Side-chain edits to a minibinder against a Bacillaceae HIRAN domain-containing protein

The starting design is a 64-residue helical minibinder that lays its third helix across a loop-rich surface of the target, a HIRAN domain-containing protein from Bacillaceae.

Target sequence, possibly one domain of the full protein: MSNLTFRVTGVSYENETGKDIQKLLHKIGREIAEEKGIELYSGLSNSEILEYYDEVPEFEDVEFGEYIVFKKDPNNEYDPNAIKVYIELDDELHHIGHVPRKYNKKIGKLLDLDLIDDIEATFTGGKIKKVDYDFEKDKEVVVIKELTLGVEITVHYKDE

Starting binder sequence: NSEFKALFEAVIERIAGMPFEDALKYVDGIAKDILNELGEEGEEFVDELYFYFYYVLPKKRKKQ

Here is the predicted structure of the unmutated complex.
């Protein structure tokens, strides 16, 4: 049993239906959290964050590998091995990006041979609660910083 | 980071007018240099640069 971990590429662009992938990921992340009964920011209050000096991503506890779908992209004339990544939610496929080119042939082979055993997916970046110093109030406060919201995927597969 | 963003923008501007074969050679060279210099720290930049070359650039050229 082996694994392969990568970040989905192209998450800062529009998807195949012209939708902003950043907005799509933010919306889907909240919908998946609600569906799975997962509290945003690990359910921590601002006072709990201040006490422990945590950085807490909005989707820290959201694992969503069961929603991931890979599909080959046969219409890409410049990269014939391209593989699109979708999130399937409410019987609708949402294009969120691509497998990095360097892994196209590997993932393509795993799909062809039905060797994928499990998929894990987590969010990276996005909205993060953190402790910062407020000079005007002379005390620490909780603020939200925002990074590009990304998706990290781990594919577990059978060796051949 | 701001250095990667500046480099990325410089590369995409440089390849915008190149024939595809020349642009690919240029991108391959940048990718090799980044990975040799930075290893794993350069992987995301390289992955996104190839995404731009194979998916974004062709779409921009078709709209012209």
């Amino acid at each position: 049993m082996s694994n392969l971990t990568f970040r989905v590429t192209g998450v800062s662009y529009e998807n195949e239906t012209g939708k902003d992938i950043q907005k799509l990921l933010h919306k889907i992340g909240r919908e998946i959290a609600e569906e799975k009964g997962i509290e945003l920011y690990s359910g921590l209050s601002n006072s709990e964050i201040l006490e422990y000096y945590d950085e807490v991503p909005e989707f820290e506890d959201v694992e969503f590998g069961e929603y991931i779908v890979f599909k080959k992209d046969p219409n890409n004339e410049y990269d014939p091995n391209a593989i699109k990544v979708y999130i399937e939610l409410d019987d609708e496929l949402h294009h969120i990006g691509h497998v990095p080119r360097k892994y196209n042939k590997k993932i393509g082979k795993l799909l062809d041979l039905d060797l994928i055993d499990d998929i894990e997916a987590t969010f990276t970046g996005g909205k993060i609660k953190k402790v910062d110093y407020d000079f005007e109030k002379d005390k620490e406060v909780v603020v939200i910083k925002e990074l590009t919201l990304g998706v990290e995927i781990t594919v577990h597969y059978k060796d051949e | 980071n701001s250095e990667f963003k500046a480099l990325f923008e410089a590369v995409i501007e440089r390849i915008a007018g190149m024939p595809f074969e020349d642009a690919l050679k240029y991108v391959d060279g940048i990718a090799k240099d980044i990975l040799n210099e930075l290893g794993e720290e350069g992987e995301e930049f390289v992955d996104e640069l190839y995404f731009y070359f194979y998916y974004v650039l062709p779409k921009k050229r078709k709209k012209q």

Early in helix 3, binder E43 and D47 form salt bridges with target K102, and binder E44 pairs with target R7. Binder E48 and F51 sit against target T9 and G10, while binder Y52 and V56 meet target Y13. Binder Y54 and Y55 face the target loop running from N76 to A82, where binder P58 and F20, the latter from helix 2, rest on target Y78. All structures here are computed, as is every verdict on binding; nothing is measured.

1. The edit F51H, in the middle of helix 3, gives a better predicted binder and becomes the current lead. Histidine keeps the phenylalanine's packing against target T9, G10, Y13 and H98 and adds a hydrogen bond to T9. Elsewhere, binder Y55 gains packing against target D79, and binder Y50 loses contact with target R101. The likely reason for the gain is that a flat ring with polar nitrogens suits this partly polar site better than a hydrocarbon ring.

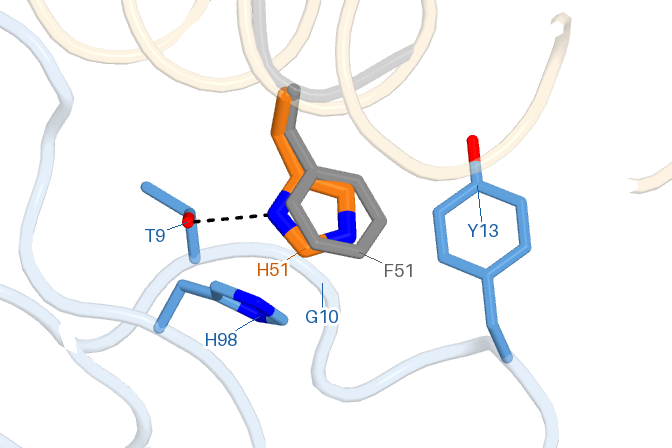
Binder edit F51H, with the old side chain in gray, the new one in orange, and target T9, G10, Y13 and H98 in blue. Each close-up shows one of several predicted models, with close polar atoms joined by dashes; the text counts only contacts that most of the models share.

2. With D28Q, D47N and Y50E, computed binding stays about level, and the current lead is kept. Binder position 28, on helix 2, has no lasting target contact with either residue. Binder N47 still lies against target P100 but, being neutral, gives up the salt bridge to target K102, while binder E50 makes a new one to target R101. Binder E44 trades its salt bridge with target R7 for simple packing, and binder Y54 loses its hydrogen bond to target R101. These changes may roughly cancel.

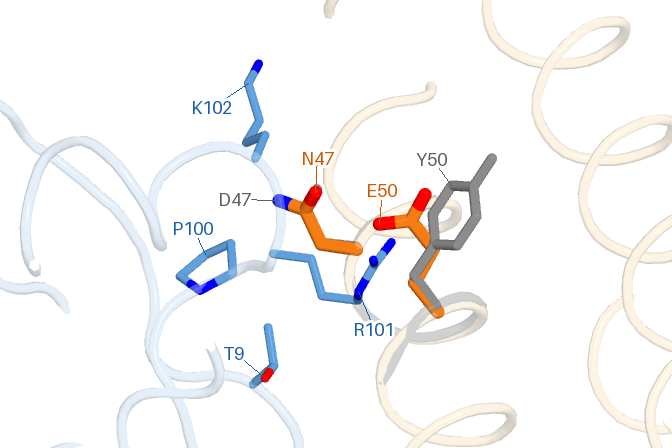
Binder edits D47N and Y50E beside target T9, P100, R101 and K102.

3. Y55D, on helix 3, causes a large predicted loss and is dropped. The tyrosine lies against target N76, D79, A82 and H98 and hydrogen-bonds to target D79 and N104. With aspartate there, the binder cannot be placed reliably on the target. The short side chain probably leaves the ring's space empty, and it would bring a negative charge near target D79.

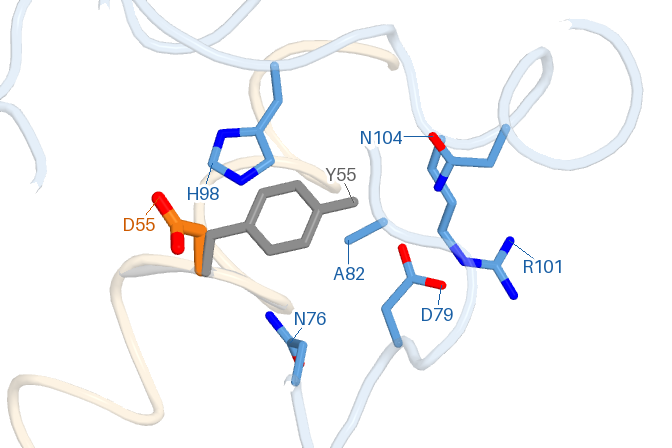
Binder edit Y55D, overlaid on the earlier design's pose, with target N76, D79, A82, H98, R101 and N104.

4. When I12V, E44D and Y50E are made together, the modelled interface improves, and all three are carried forward. Binder position 12, on helix 1, has no steady contact with the target before or after. Binder D44 keeps the salt bridge to R7, on a target strand, using a shorter side chain. Binder E50 gains packing and a salt bridge with target R101, which loses its hydrogen bond to binder Y54. A less flexible acid at 44 or the new charge pair could help, but no edit is tested alone.

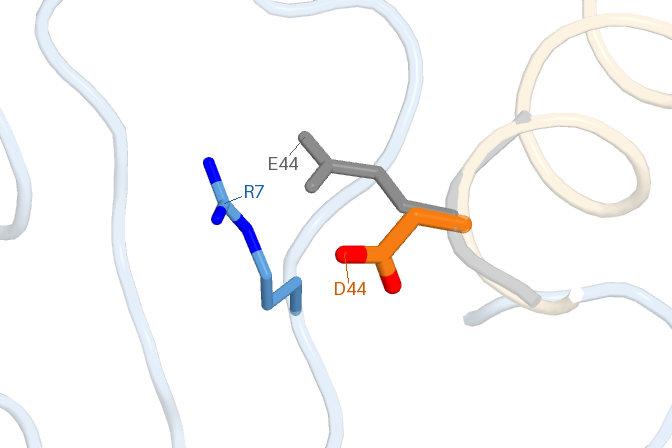
Binder edit E44D beside target R7.

5. Computed binding goes up with D47N, E50Y, F53L and Y54V, and this variant becomes the current lead. Binder N47 stays against target P100 but lets go of target K102. The restored binder Y50 lies against target R101 without a salt bridge, and position 53 has no lasting target contact either way. Binder V54 touches only target Y78, whereas the tyrosine also reaches target D79 and R101. Binder Y55 loses its contacts with target N76 and D79. The contacts, which only diminish, do not explain the gain.

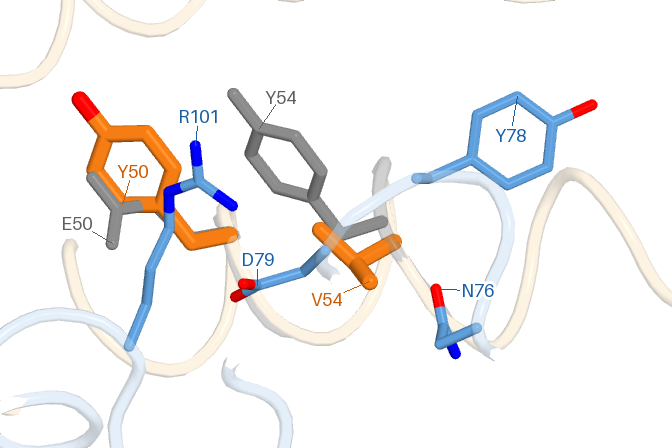
Binder edits Y54V and E50Y with target N76, Y78, D79 and R101.

6. The variant carrying F8L, F20A and E48N is a far poorer predicted binder and is set aside. It has no dependable pose, so only the old contacts can be read. Binder F8, on helix 1, grazes target Y13, and binder F20 rests on target Y78. Binder E48 lies against target T9 and hydrogen-bonds to the backbone of target G10. Alanine lacks the ring, and asparagine may be too short to reach that backbone; either could contribute.

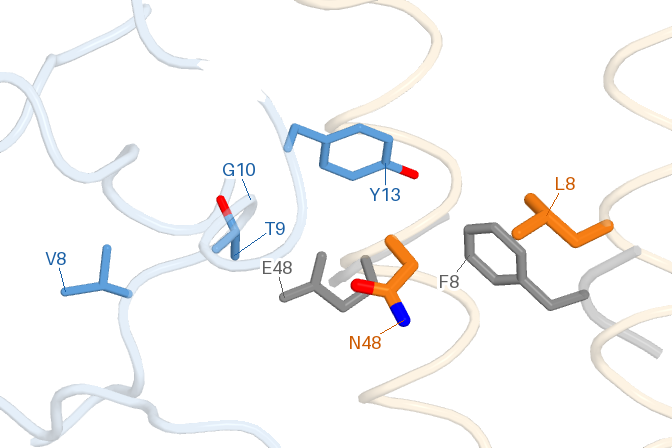
Binder edits E48N and F8L with target V8, T9, G10 and Y13.

7. F20L, L24Q and E43D make the modelled interaction much weaker, and none is kept. Binder L20 still meets target Y78. Marginal contacts become a hydrogen bond from binder Q24 to target R101 and a salt bridge from binder D43 to target K102, so the contacts do not account for the loss. Removing a ring and a hydrophobic side chain from helix 2 might disturb the binder's own packing.

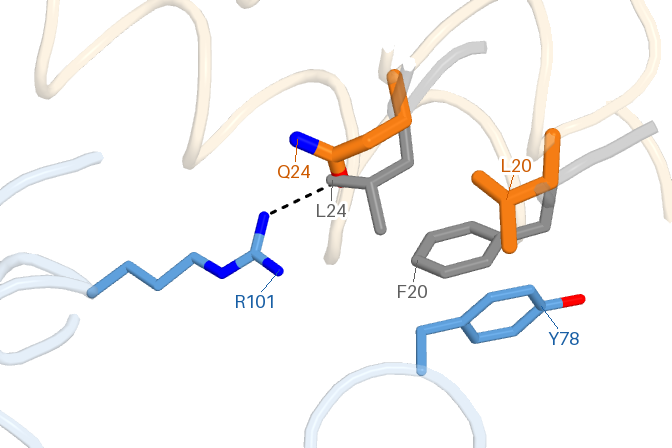
Binder edits F20L and L24Q beside target Y78 and R101.

8. Combining F20H, Y50F and Y52F brings a predicted loss, leaving the current lead in place. The partners are unchanged: binder H20 rests on target Y78, binder F50 lies against target R101, and binder F52 only brushes target Y13. The cause is therefore unclear, although histidine may offer target Y78 a less hydrophobic face than phenylalanine does.

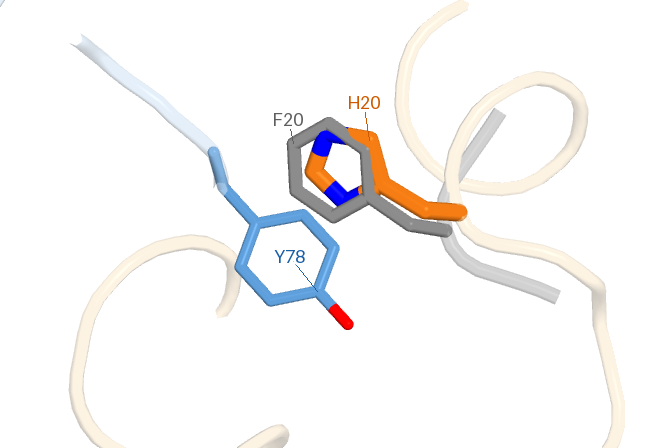
Binder edit F20H beside target Y78.

9. With N47D, H51F and V54Y, all returns to starting residues, the modelled interface deteriorates sharply and the variant is discarded. Binder D47 regains the salt bridge to target K102. Binder Y54 spreads over target Y78, D79 and R101, with a hydrogen bond to R101 and a backbone hydrogen bond with target N76. Binder F51 keeps the histidine's packing but loses the hydrogen bond to target T9. That lost bond is a plausible contributor, given variant 1, but the other edits may share responsibility.

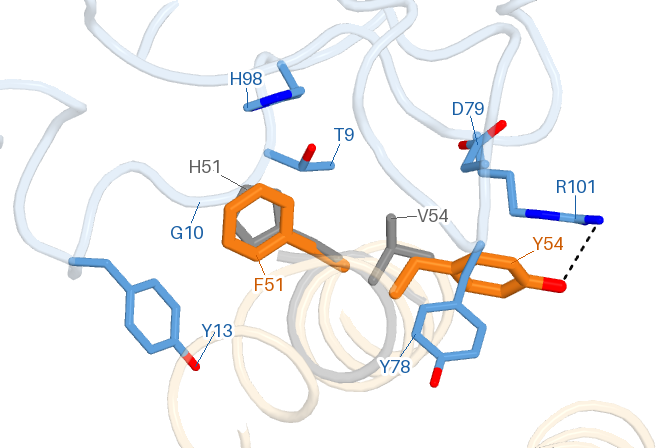
Binder edits H51F and V54Y with target T9, G10, Y13, Y78, D79, H98 and R101.

10. F20W leaves predicted binding essentially unchanged and is not adopted. Tryptophan rests on target Y78 as phenylalanine does, and binder V54 picks up contact with target D79. This helix 2 position appears to have room for a larger aromatic ring without benefiting from it.

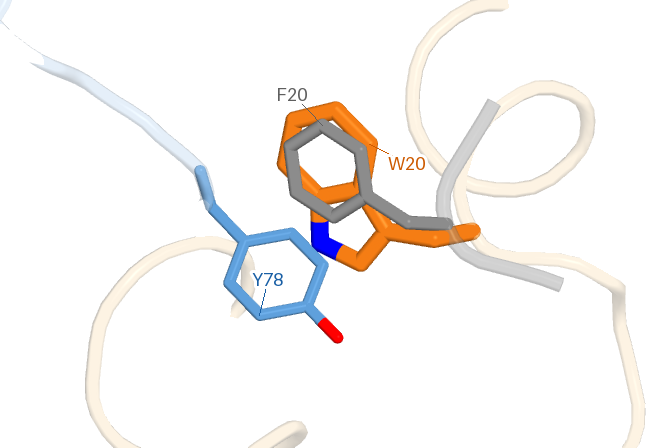
Binder edit F20W beside target Y78.

11. Computed binding goes down steeply with E43D, D44N, Y52L and V54M, so the current lead stands. Binder D43 gains a salt bridge to target K102, and binder L52 sits more firmly on target Y13. Binder M54 extends beyond target Y78 to D79 and R101, while binder Y55 recovers its contacts with target N76 and D79. Against these additions, neutral binder N44 loses the salt bridge to target R7 and scarcely reaches it. That charge pair may matter more than the added contacts, though the variant does not isolate it.

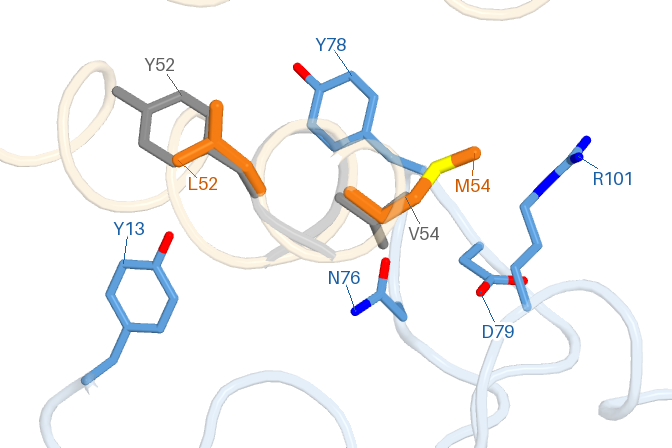
Binder edits V54M and Y52L with target Y13, N76, Y78, D79 and R101.

12. H51S yields a much poorer predicted binder and is rejected. Serine preserves the hydrogen bond and packing with target T9 but no longer reaches target G10, Y13 or H98. New contact between binder V54 and target D79 does not compensate. Read with variant 1, this suggests that the site favors a ring's bulk and a hydrogen bond together, and that the bond alone is not enough.

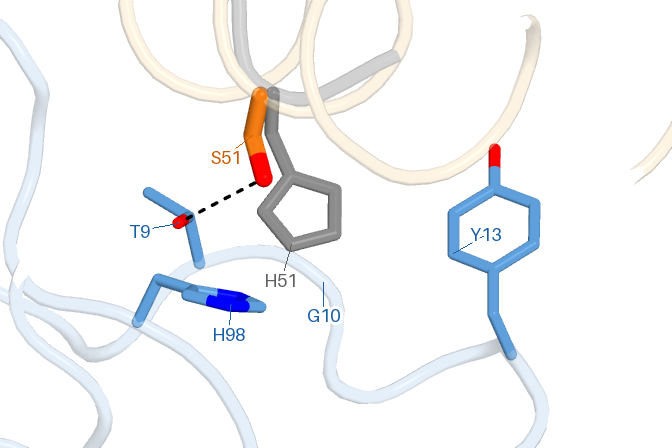
Binder edit H51S with target T9, G10, Y13 and H98.

13. F8Y, N47L, Y50Q and V56G produce a large predicted loss and are not retained. In the current lead, binder N47, Y50 and V56 lie against target P100, R101 and Y13, respectively, and binder F8 skims target Y13. The variant settles into no trustworthy arrangement on the target. Glycine removes a packing side chain and tends to destabilize helices, which makes V56G one possible cause among several.

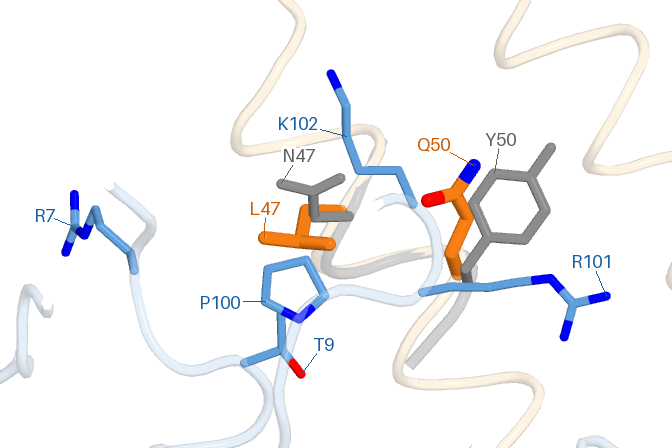
Binder edits N47L and Y50Q, superimposed on the earlier design's pose, with target R7, T9, P100, R101 and K102.

14. With Y50I, Y55W and V56I, the modelled interaction gets far weaker, and the current lead is unchanged. Binder I50 and I56 keep their respective partners, target R101 and Y13. Binder W55 retains target A82 and H98 and also reaches target D73 and N76. No lost contact explains the result. Tryptophan may fit the tyrosine's site awkwardly, or isoleucine may be a poorer partner than an aromatic ring for the flat charged group of target R101.

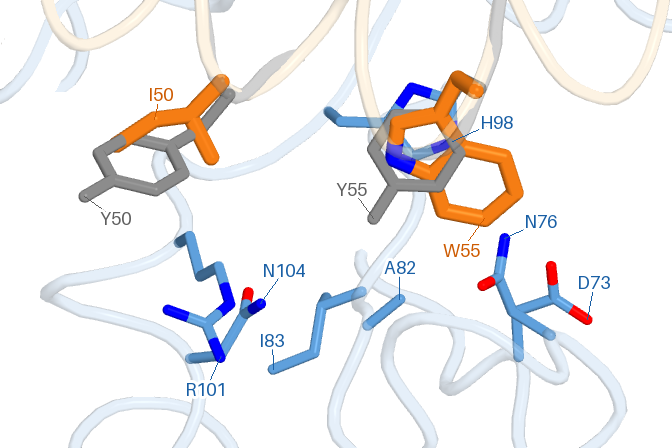
Binder edits Y55W and Y50I with target D73, N76, A82, I83, H98, R101 and N104.

15. E43S, N47L, Y50F and Y55L send computed binding far down, and all are dropped. The current lead has binder E43 just reaching target K102, N47 on target P100, Y50 on target R101, and Y55 on target A82 and H98. The variant's placement is too uncertain to assign new contacts. Loss of the ring at binder position 55 would be consistent with variant 3, but N47L also appears in variant 13, which likewise cannot be placed.

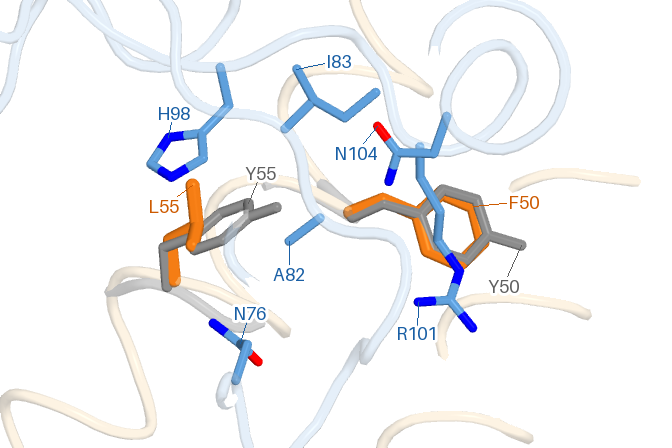
Binder edits Y55L and Y50F, overlaid on the earlier design's pose, with target N76, A82, I83, H98, R101 and N104.

16. Under F8Y, F20E, E48N and K59E, the modelled interface deteriorates greatly, and the edits are not carried forward. No reliable complex emerges. In the current lead, binder F8 only grazes target Y13, and binder K59 only grazes target E14 and N15. As in variant 6, the edits remove both the ring facing target Y78 and the glutamate bonded to the backbone of target G10. The charge reversal at binder position 59 could also repel target E14.

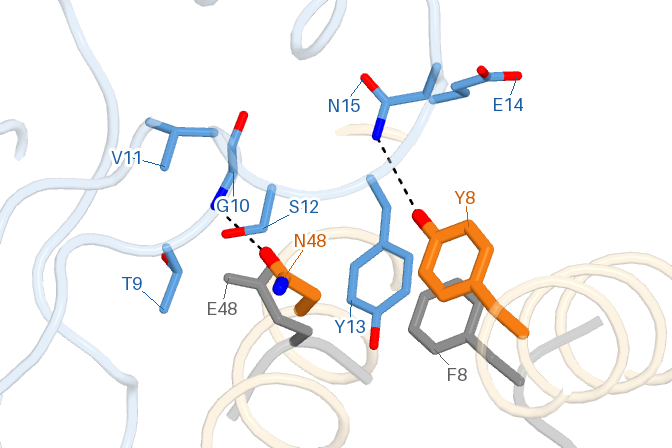
Binder edits E48N and F8Y beside the target loop from T9 to N15.

The best design overall is variant 5, a far better predicted binder than the start, with a confidently modelled interface. It differs from the starting design by I12V, E44D, D47N, F51H, F53L and Y54V.

Final binder sequence: NSEFKALFEAVVERIAGMPFEDALKYVDGIAKDILNELGEEGEDFVNELYHYLVYVLPKKRKKQ

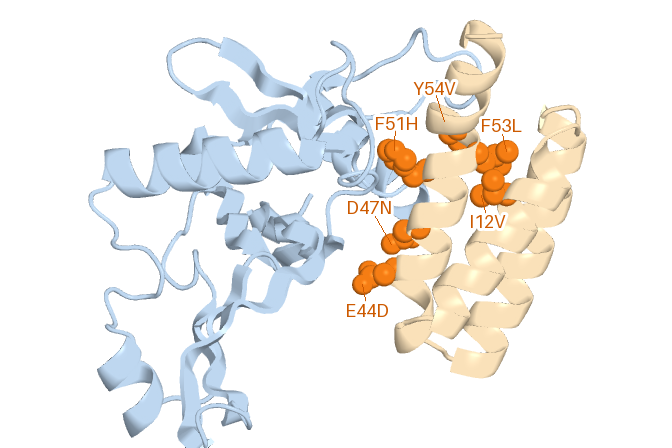
The whole final complex, with the target in pale blue, the binder in pale orange and the side chains that differ from the start as orange spheres.

For this target, the predictions favor a helix anchored by binder H51 and Y55, the positions with the clearest single-edit evidence. Position 51 does best with a ring that packs against target G10, Y13 and H98 while hydrogen-bonding to target T9. Position 55 favors tyrosine against target A82 and H98. From helix 2, position 20 can present either phenylalanine or tryptophan to target Y78.

Combined edits give more tentative support to the rest. The predictions favor an acid at binder position 44 for target R7, and glutamate at 48 for the backbone of target G10. The best design also places asparagine at 47 against target P100, tyrosine at 50 against target R101, and valine at 56 against target Y13. Binder V54 and the unedited P58 complete the packing around target Y78.

The predictions argue against small side chains at binder positions 51 and 55 and, less directly, against neutralizing 44 or 48 or removing the hydrophobic ring at 20. Salt bridges to target K102 appear dispensable, and extra contacts alone are a poor guide, since several variants that add them are much poorer predicted binders.